# Nanobody replacements at the PatD interface

The target is the heterocyst frequency control protein PatD from Cyanophyceae.

Target sequence: MVLPFTHRQNLQQFQQALTDLQHQTASSELNPAQLRESVQTLQALFQRQISPLLAEEGEAAIAPRVSSILTEIHKQLQLLAMDVTFLQVSRQSATGQQRLTQMRDRIATILRYCEPLLSAE

Starting nanobody, numbered sequentially along the chain: QVQLQESGGGLEQPGGSLRLSCATSGVIENIIILGWYRQAPGKQRELVATFFIDGITGYADFVEGRFTISRDNAKNTVYLQMNGLRPEDTAVYYCHAKRVYPSTLLSADYWGQGTQVTVSS

A model of the two together, with the target as the first chain:
Amino acid sequence: MVLPFTHRQNLQQFQQALTDLQHQTASSELNPAQLRESVQTLQALFQRQISPLLAEEGEAAIAPRVSSILTEIHKQLQLLAMDVTFLQVSRQSATGQQRLTQMRDRIATILRYCEPLLSAE
Amino acid sequence: QVQLQESGGGLEQPGGSLRLSCATSGVIENIIILGWYRQAPGKQRELVATFFIDGITGYADFVEGRFTISRDNAKNTVYLQMNGLRPEDTAVYYCHAKRVYPSTLLSADYWGQGTQVTVSS
Repeated sequence: MVLPFTHRQNLQQFQQALTDLQHQTASSELNPAQLRESVQTLQALFQRQISPLLAEEGEAAIAPRVSSILTEIHKQLQLLAMDVTFLQVSRQSATGQQRLTQMRDRIATILRYCEPLLSAE
Repeated sequence: QVQLQESGGGLEQPGGSLRLSCATSGVIENIIILGWYRQAPGKQRELVATFFIDGITGYADFVEGRFTISRDNAKNTVYLQMNGLRPEDTAVYYCHAKRVYPSTLLSADYWGQGTQVTVSS
């Protein structure tokens, strides 16, 4: 899959932000309000820098694949935002750890969706 | 357009049970979250329970195992089984849906009109 150079840079920035969030969910000094801000930043980054890939002209053979991938990333970001909402309404540490594990799995899924977009050939 | 219609509210005694129903209709493709919120007089609307498209459910801590969310795909209906009701559960309960739009990578939240649950003191 071949994307313009600028779009690949934006995807790499998005990928780094996801990796940073993933590490933050593993931190022993976790703050749900900070996680919410991080997820909101990810959503804003996606809307400003990644979703415009739908409007870009490119090879017709890859446009449906890019659209499908971006749709799945968007769905996962919405679910991730809800995961954070549950962390804010959960005070029990065992329940919070379950949600953090679900968040980490979701971030990993988003990172896997990014891989085809970054595979320049 | 998604349409949500709640039913099943009413007056109950402490320790009693109610089952709320939310029928979904209209354009239901790409609904990724279904859930219940509640709002007591003078308070902000708060999350009660959700059902994610991938089958994961979540509950706020105040539920304390008393409520169960479930879905009947054949009837396009989501339920909230409420057991062990308490006076503090008195509120208007709202059905919620989040739909994503693949063509624009946007999302929208839809709400029902609410059903009153009153638990006597």

All structures and outcomes here are computed predictions, and none has been checked by experiment.

## N30F, I56P, P102A and L105H

This variant is far inferior to the starting design by the score. In the starting binder, N30 hydrogen-bonds to target K75, I56 rests against target Q102, and P102 against target T71. L105, in CDR3, nestles among target F46, S51, L54, L70, T71 and H74, while its backbone hydrogen-bonds to target Q47 and H74. The variant has no reliable modelled pose, so the damage cannot be traced to one replacement.

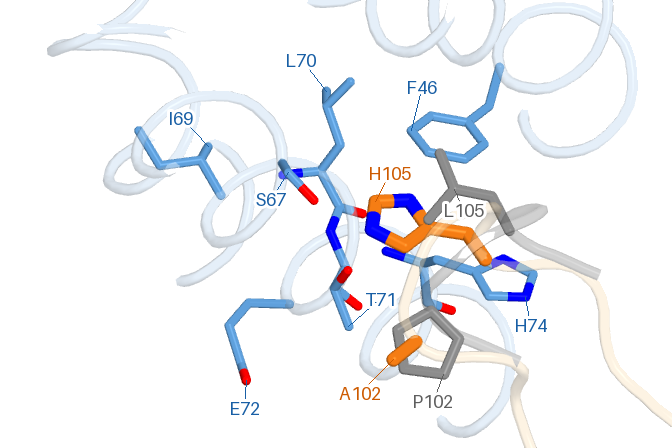
L105H and P102A overlaid on the earlier pose near target F46, L70, T71 and H74, with old side chains gray, new ones orange and target residues blue. Only one of the repeated predictions is pictured each time, with dashes for its possible hydrogen bonds; the text follows the consensus of the predictions, so the two can differ.

## G58W and S107Y

The pair is also far inferior by the score. Binder G58, in CDR2, only grazes target F86 and R99, and S107, in CDR3, hydrogen-bonds to target Q78. Large aromatic rings may crowd these sites, but the binder again cannot be placed with confidence, leaving that a guess.

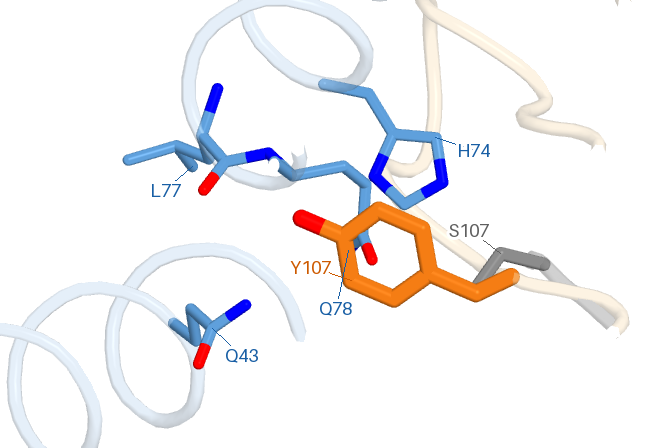
S107Y overlaid on the earlier pose, near target H74, L77 and Q78.

## I53S and G58A

By the score, this variant is superior and becomes the working design. Alanine adds a methyl group at binder position 58 that lies against the ring of target F86, whereas position 53 merely brushes target L79 before and after. Framework D61 trades a backbone hydrogen bond to target V89 for contact with target Q92 and a hydrogen bond to target T95. The new nonpolar contact at 58 is a plausible source of the gain, though neither replacement is tried alone.

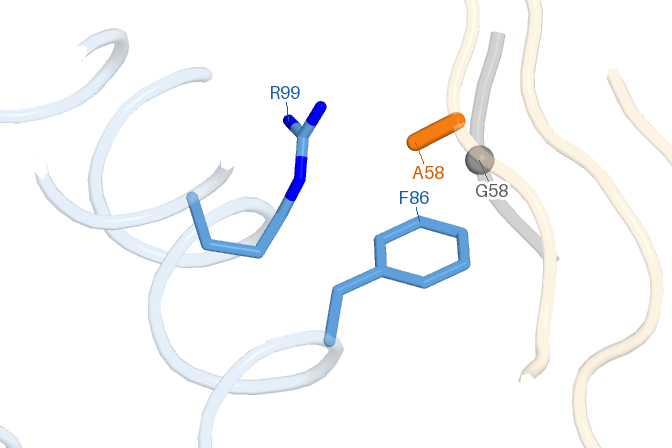
G58A beside target F86 and R99.

## A58Q, R99K, S103A and L106Q

These replacements are superior by the score, and all four join the working design. Binder Q58 keeps the contact with target F86. In CDR3, where L106 only skims the surface, Q106 hydrogen-bonds to target Q47 and, through its backbone, to target H74. Binder K99 has no stable contact and A103 scarcely reaches target L54, like their predecessors.

Elsewhere, target R99 gains a salt bridge to binder D61 and a hydrogen bond to the Y59 backbone, and binder S107 regains its bond to target Q78. This richer polar network may explain the improvement, with the credit shared.

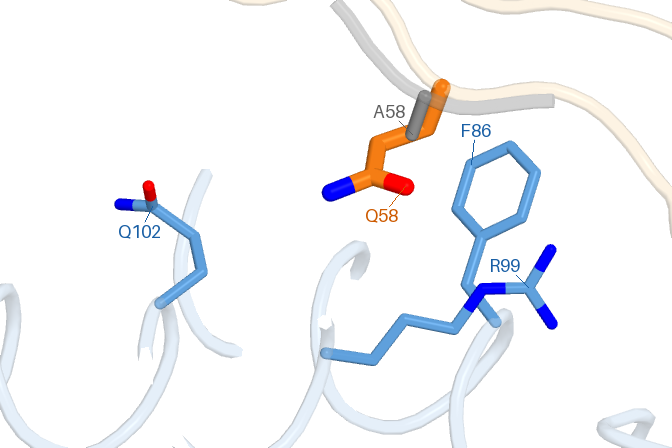
A58Q with target F86, R99 and Q102.

## I33T, P102K, T104V and L105Y

The result is far inferior to the working design by the score. Binder I33 covers target L79 and M82, but the smaller, polar threonine hardly reaches L79. Y105 retains only target S51 from leucine's many neighbors, and the hydrogen bonds of binder Q106 and S107 disappear. K102 still meets target T71, and position 104 loses only faint contacts. Weakening two hydrophobic patches together probably accounts for the drop.

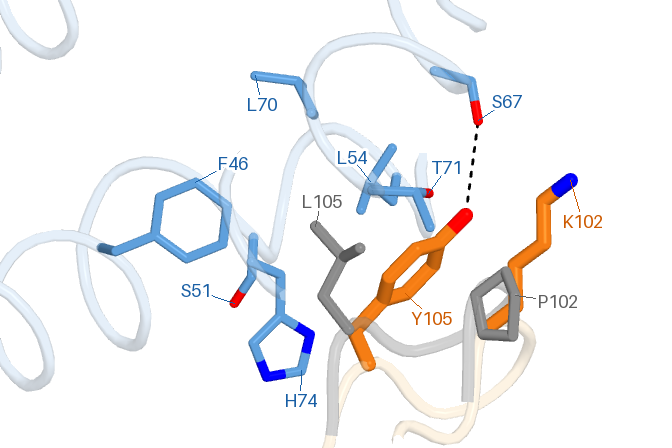
L105Y and P102K with target F46, S51, L54, T71 and H74.

## I32L, P102A, A103Y and L105Q

Here too the variant is far inferior by the score. Binder Q105 hydrogen-bonds to target H74 but gives up target F46, L70 and T71, and A102 largely withdraws from T71 as well. L32 keeps isoleucine's partners, target K75, Q78 and L79, while Y103 stays peripheral. A polar amide seems a poor exchange for leucine's nonpolar surface, although losing proline may also loosen the loop.

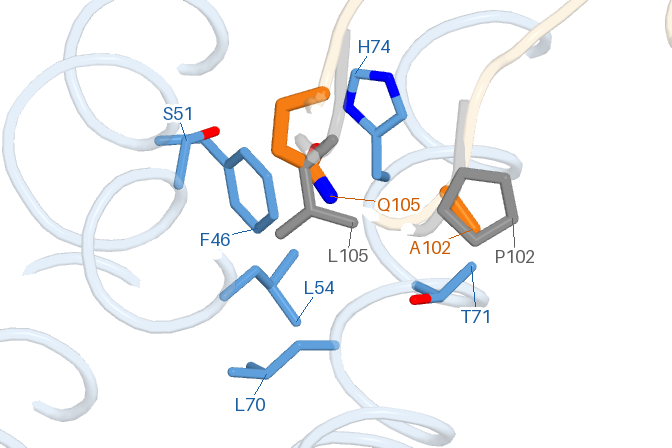
L105Q and P102A near target F46, L54, L70, T71 and H74.

## F52D and T104V

This pair is about level by the score, and the working design stays. Binder F52, in CDR2, spans target L79, M82 and F86; aspartate keeps only L79. Other contacts shift: binder T50 picks up target M82, and D54 forms a salt bridge with target K75 as N30 loses its bond there. Such compensation may explain why removing a well-packed ring is tolerated. V104 remains at the margin.

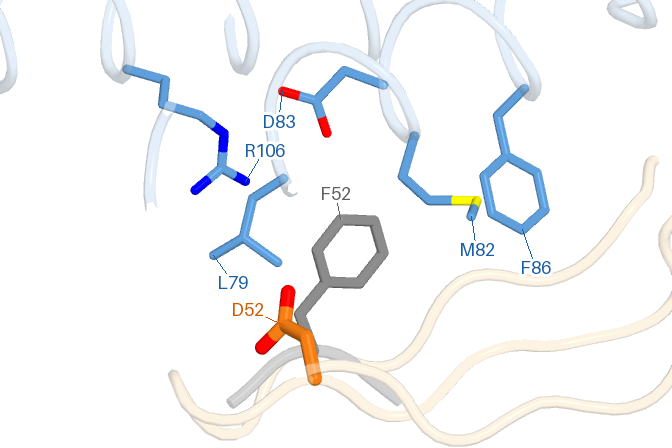
F52D with target L79, M82, D83, F86 and R106.

## T104V and S107A

The score again shows no clear difference, so neither replacement is kept. Binder A107 still sits against target Q78 but lacks the hydroxyl to hydrogen-bond with it. The backbone bond from binder Q106 to target H74 also goes, and V104 just grazes target S51. Neither bond appears essential.

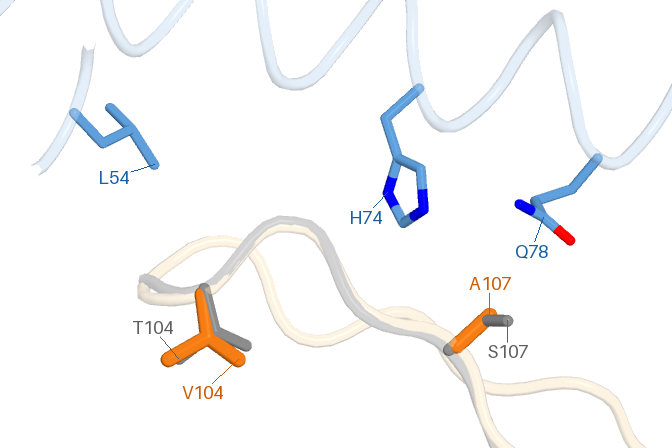
S107A and T104V near target L54, H74 and Q78.

## F52G, Q58N, P102V and T104N

Together these are inferior by the score. With no side chain, binder G52 surrenders nearly all contact with target L79, M82 and F86. N58 stays on target F86 and adds a hydrogen bond to target Q102, V102 keeps target T71, and N104 remains marginal. Binder I32 also leaves target L79, and CDR3 loses bonds to target H74 and Q78. These combined losses seem to outweigh the new bond.

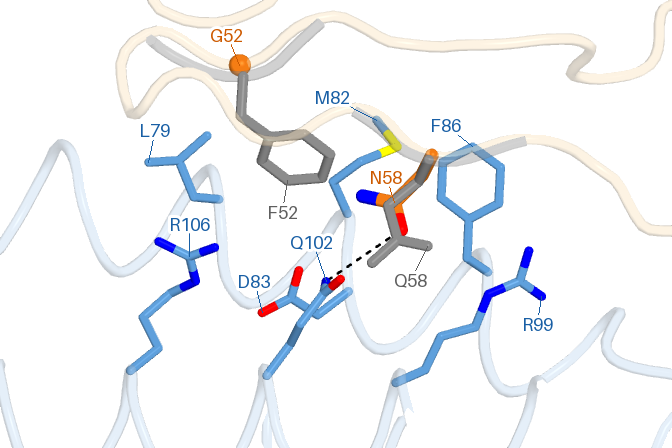
Q58N and F52G with target L79, M82, F86 and Q102.

## Y59F and L105P

This variant is inferior by the score. Binder F59 preserves the bond to target R99, which uses the backbone and needs no tyrosine hydroxyl. P105, however, reaches only target Q47 and S51, and both positions 105 and 106 lose their hydrogen bonds. Proline lacks leucine's reach and a backbone NH, making it the likelier cause.

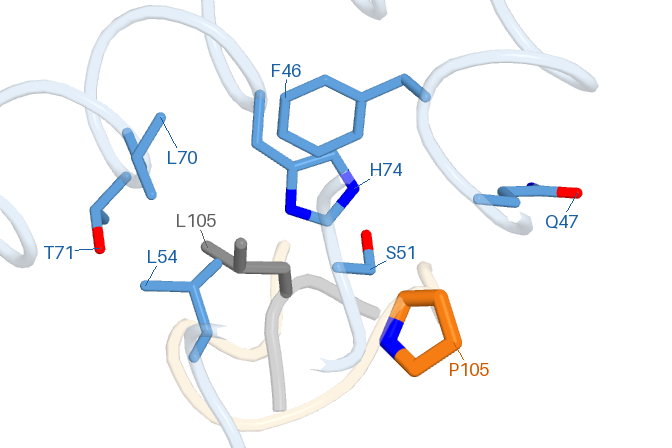
L105P among target F46, Q47, S51, L54, L70 and H74.

## D54T and L105H

By the score, the pair is inferior. Binder T54 cannot keep aspartate's salt bridge to target R106, and nearby I56 loses target Q102. H105 retains all of leucine's contacts and adds hydrogen bonds to target S51 and T71. The lost charge pair may be responsible, or burying a polar ring may cost more than its new bonds repay; this variant cannot separate the two.

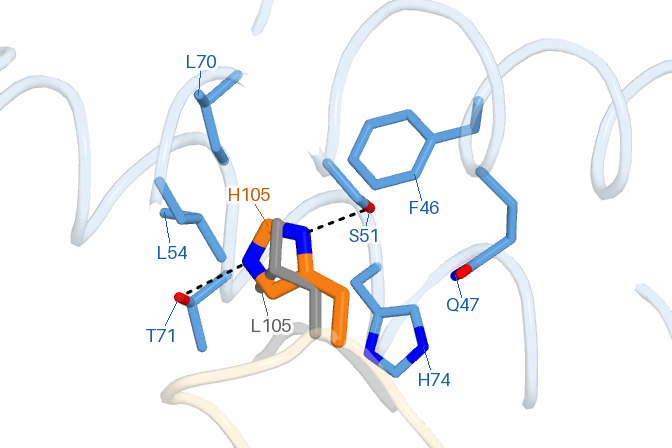
L105H among target F46, S51, L54, L70, T71 and H74.

## F52L, S53I, A103R and T104N

The variant is roughly equal by the score and is not carried forward. Binder L52 keeps a hydrophobic side chain on target L79 and M82, though it misses F86. I53, R103 and N104 make only glancing contact with the target, which probably explains why such different chemistry is accepted there.

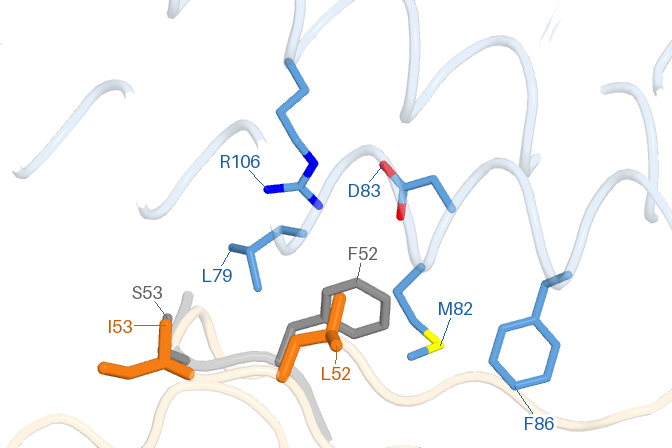
F52L and S53I near target L79, M82 and F86.

## F52M and A103W

These two prove inferior by the score. Binder M52 covers target L79 and M82 just as leucine does, and W103 only brushes target L54, so their direct contacts do not explain the decline. Further along CDR3, Q106 loses its bond to target H74 and S107 leaves target Q78 entirely, suggesting that the loop settles differently.

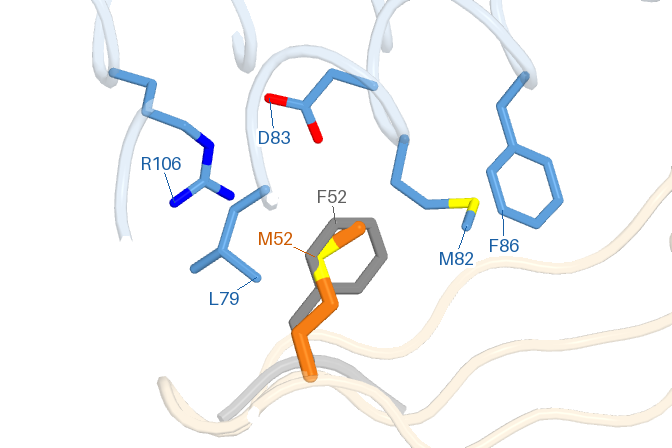
F52M with target L79, M82 and F86.

## K98L, Y101F, Q106T and S107A

This CDR3 variant is comparable by the score, leaving the working design unchanged. Binder L98 and A107 both maintain contact with target Q78, and position 101 has no lasting partner either way. T106 gives up the bonds to target Q47 and H74, and A107 the bond to Q78. These polar contacts look dispensable here, which cautions against crediting Q106 alone for the earlier gain.

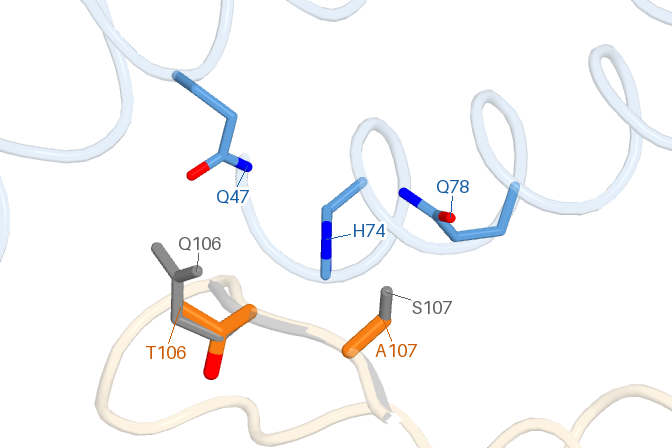
S107A and Q106T with target Q47, H74 and Q78.

## N30A, F52L, Q106Y and S107D

The combination is inferior by the score. Binder A30 loses target K75, L52 loses target F86, and Y106 forfeits its bonds to target Q47 and H74. D107 stays against target Q78 but hydrogen-bonds to H74 instead. Each of these losses is tolerated in another variant, so their accumulation, or the new charge at 107, may be what hurts.

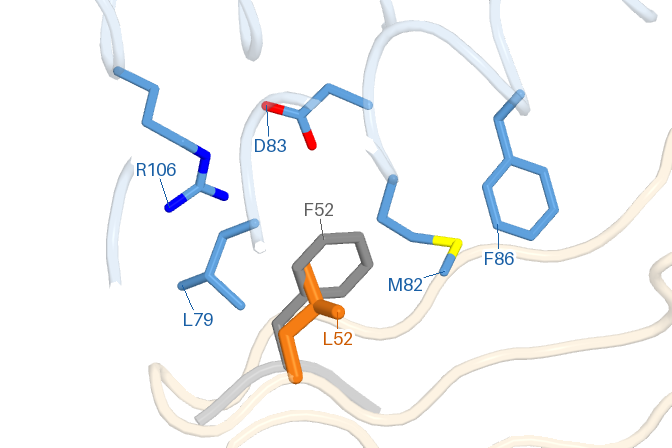
F52L beside target L79, M82 and F86.

## N30Y, I32L, T104S and S107T

By the score, this variant is far inferior. Binder Y30 and S104 have no persistent target contact, L32 keeps target K75, Q78 and L79, and T107 touches target Q78 without its hydrogen bond. Binder L47, K98 and V100 lose target M82, Q78 and H74, respectively. The local changes hardly explain so large a drop. Both variants containing I32L lose those same L47 and K98 contacts, hinting that side-chain branching in CDR1 affects how the binder sits.

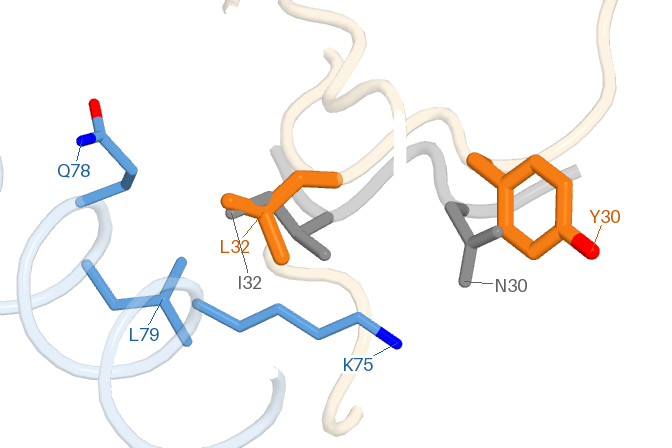
I32L and N30Y with target K75, Q78 and L79.

## A103G and L105N

This pair is inferior by the score. The short, polar N105 of the binder keeps only target S51, and the hydrogen bonds of Q106 and S107 vanish. G103 skims more of the target without packing firmly. Leaving the hydrophobic site unfilled is the likely cost, perhaps compounded by glycine's flexibility.

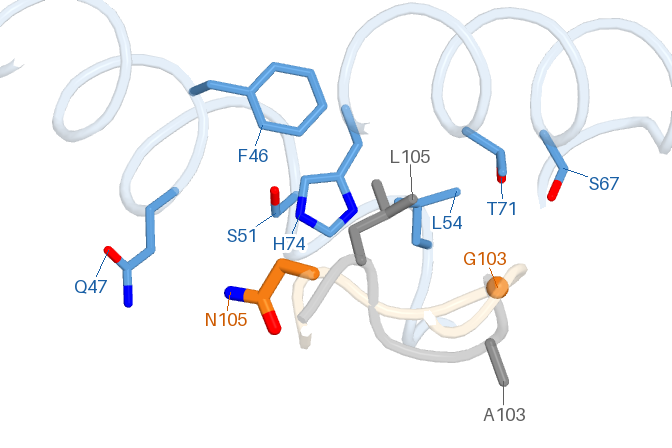
L105N and A103G near target F46, S51, L54, T71 and H74.

## The resulting design and what PatD favors

The best design carries I53S, G58Q, R99K, S103A and L106Q. It is superior to the start by the score, and its interface is predicted with confidence.

Final sequence: QVQLQESGGGLEQPGGSLRLSCATSGVIENIIILGWYRQAPGKQRELVATFFSDGITQYADFVEGRFTISRDNAKNTVYLQMNGLRPEDTAVYYCHAKKVYPATLQSADYWGQGTQVTVSS

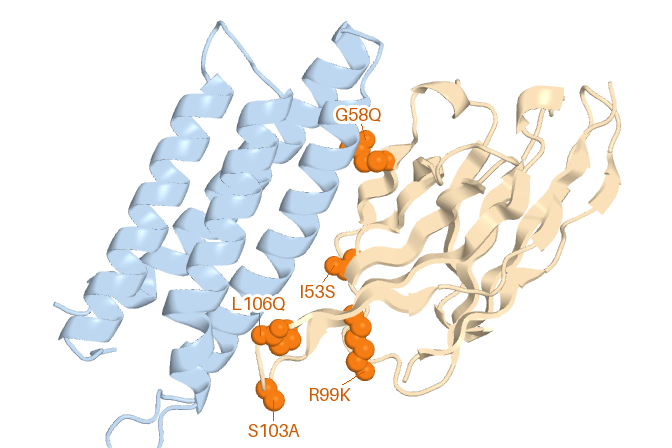
The final complex, with the target pale blue, the binder pale orange and side chains that differ from the start as orange spheres.

The predictions favor a binder that covers two hydrophobic patches on PatD's helices. One, around target F46, L54 and L70, takes leucine at binder position 105, with P102 alongside on target T71. Every variant replacing either residue is inferior, although each includes other changes. The second, formed by target L79, M82 and F86, is covered by binder I32, I33, L47, T50 and F52, with a side chain such as alanine or glutamine at 58. The isoleucines are worth keeping, while position 52 can accept leucine or even aspartate in some combinations.

Around these patches, the models favor acidic binder residues at 54 and 61, facing target R106 and R99. The hydrogen bonds from binder N30, Q106 and S107 appear individually expendable, and serine or alanine suits 107. Binder positions 53, 103 and 104 make little contact and allow some variety. The choices to avoid, as far as these combined replacements show, are polar, aromatic or proline residues at 105, leucine at 32, and large aromatics at 30, 103 or together at 58 and 107.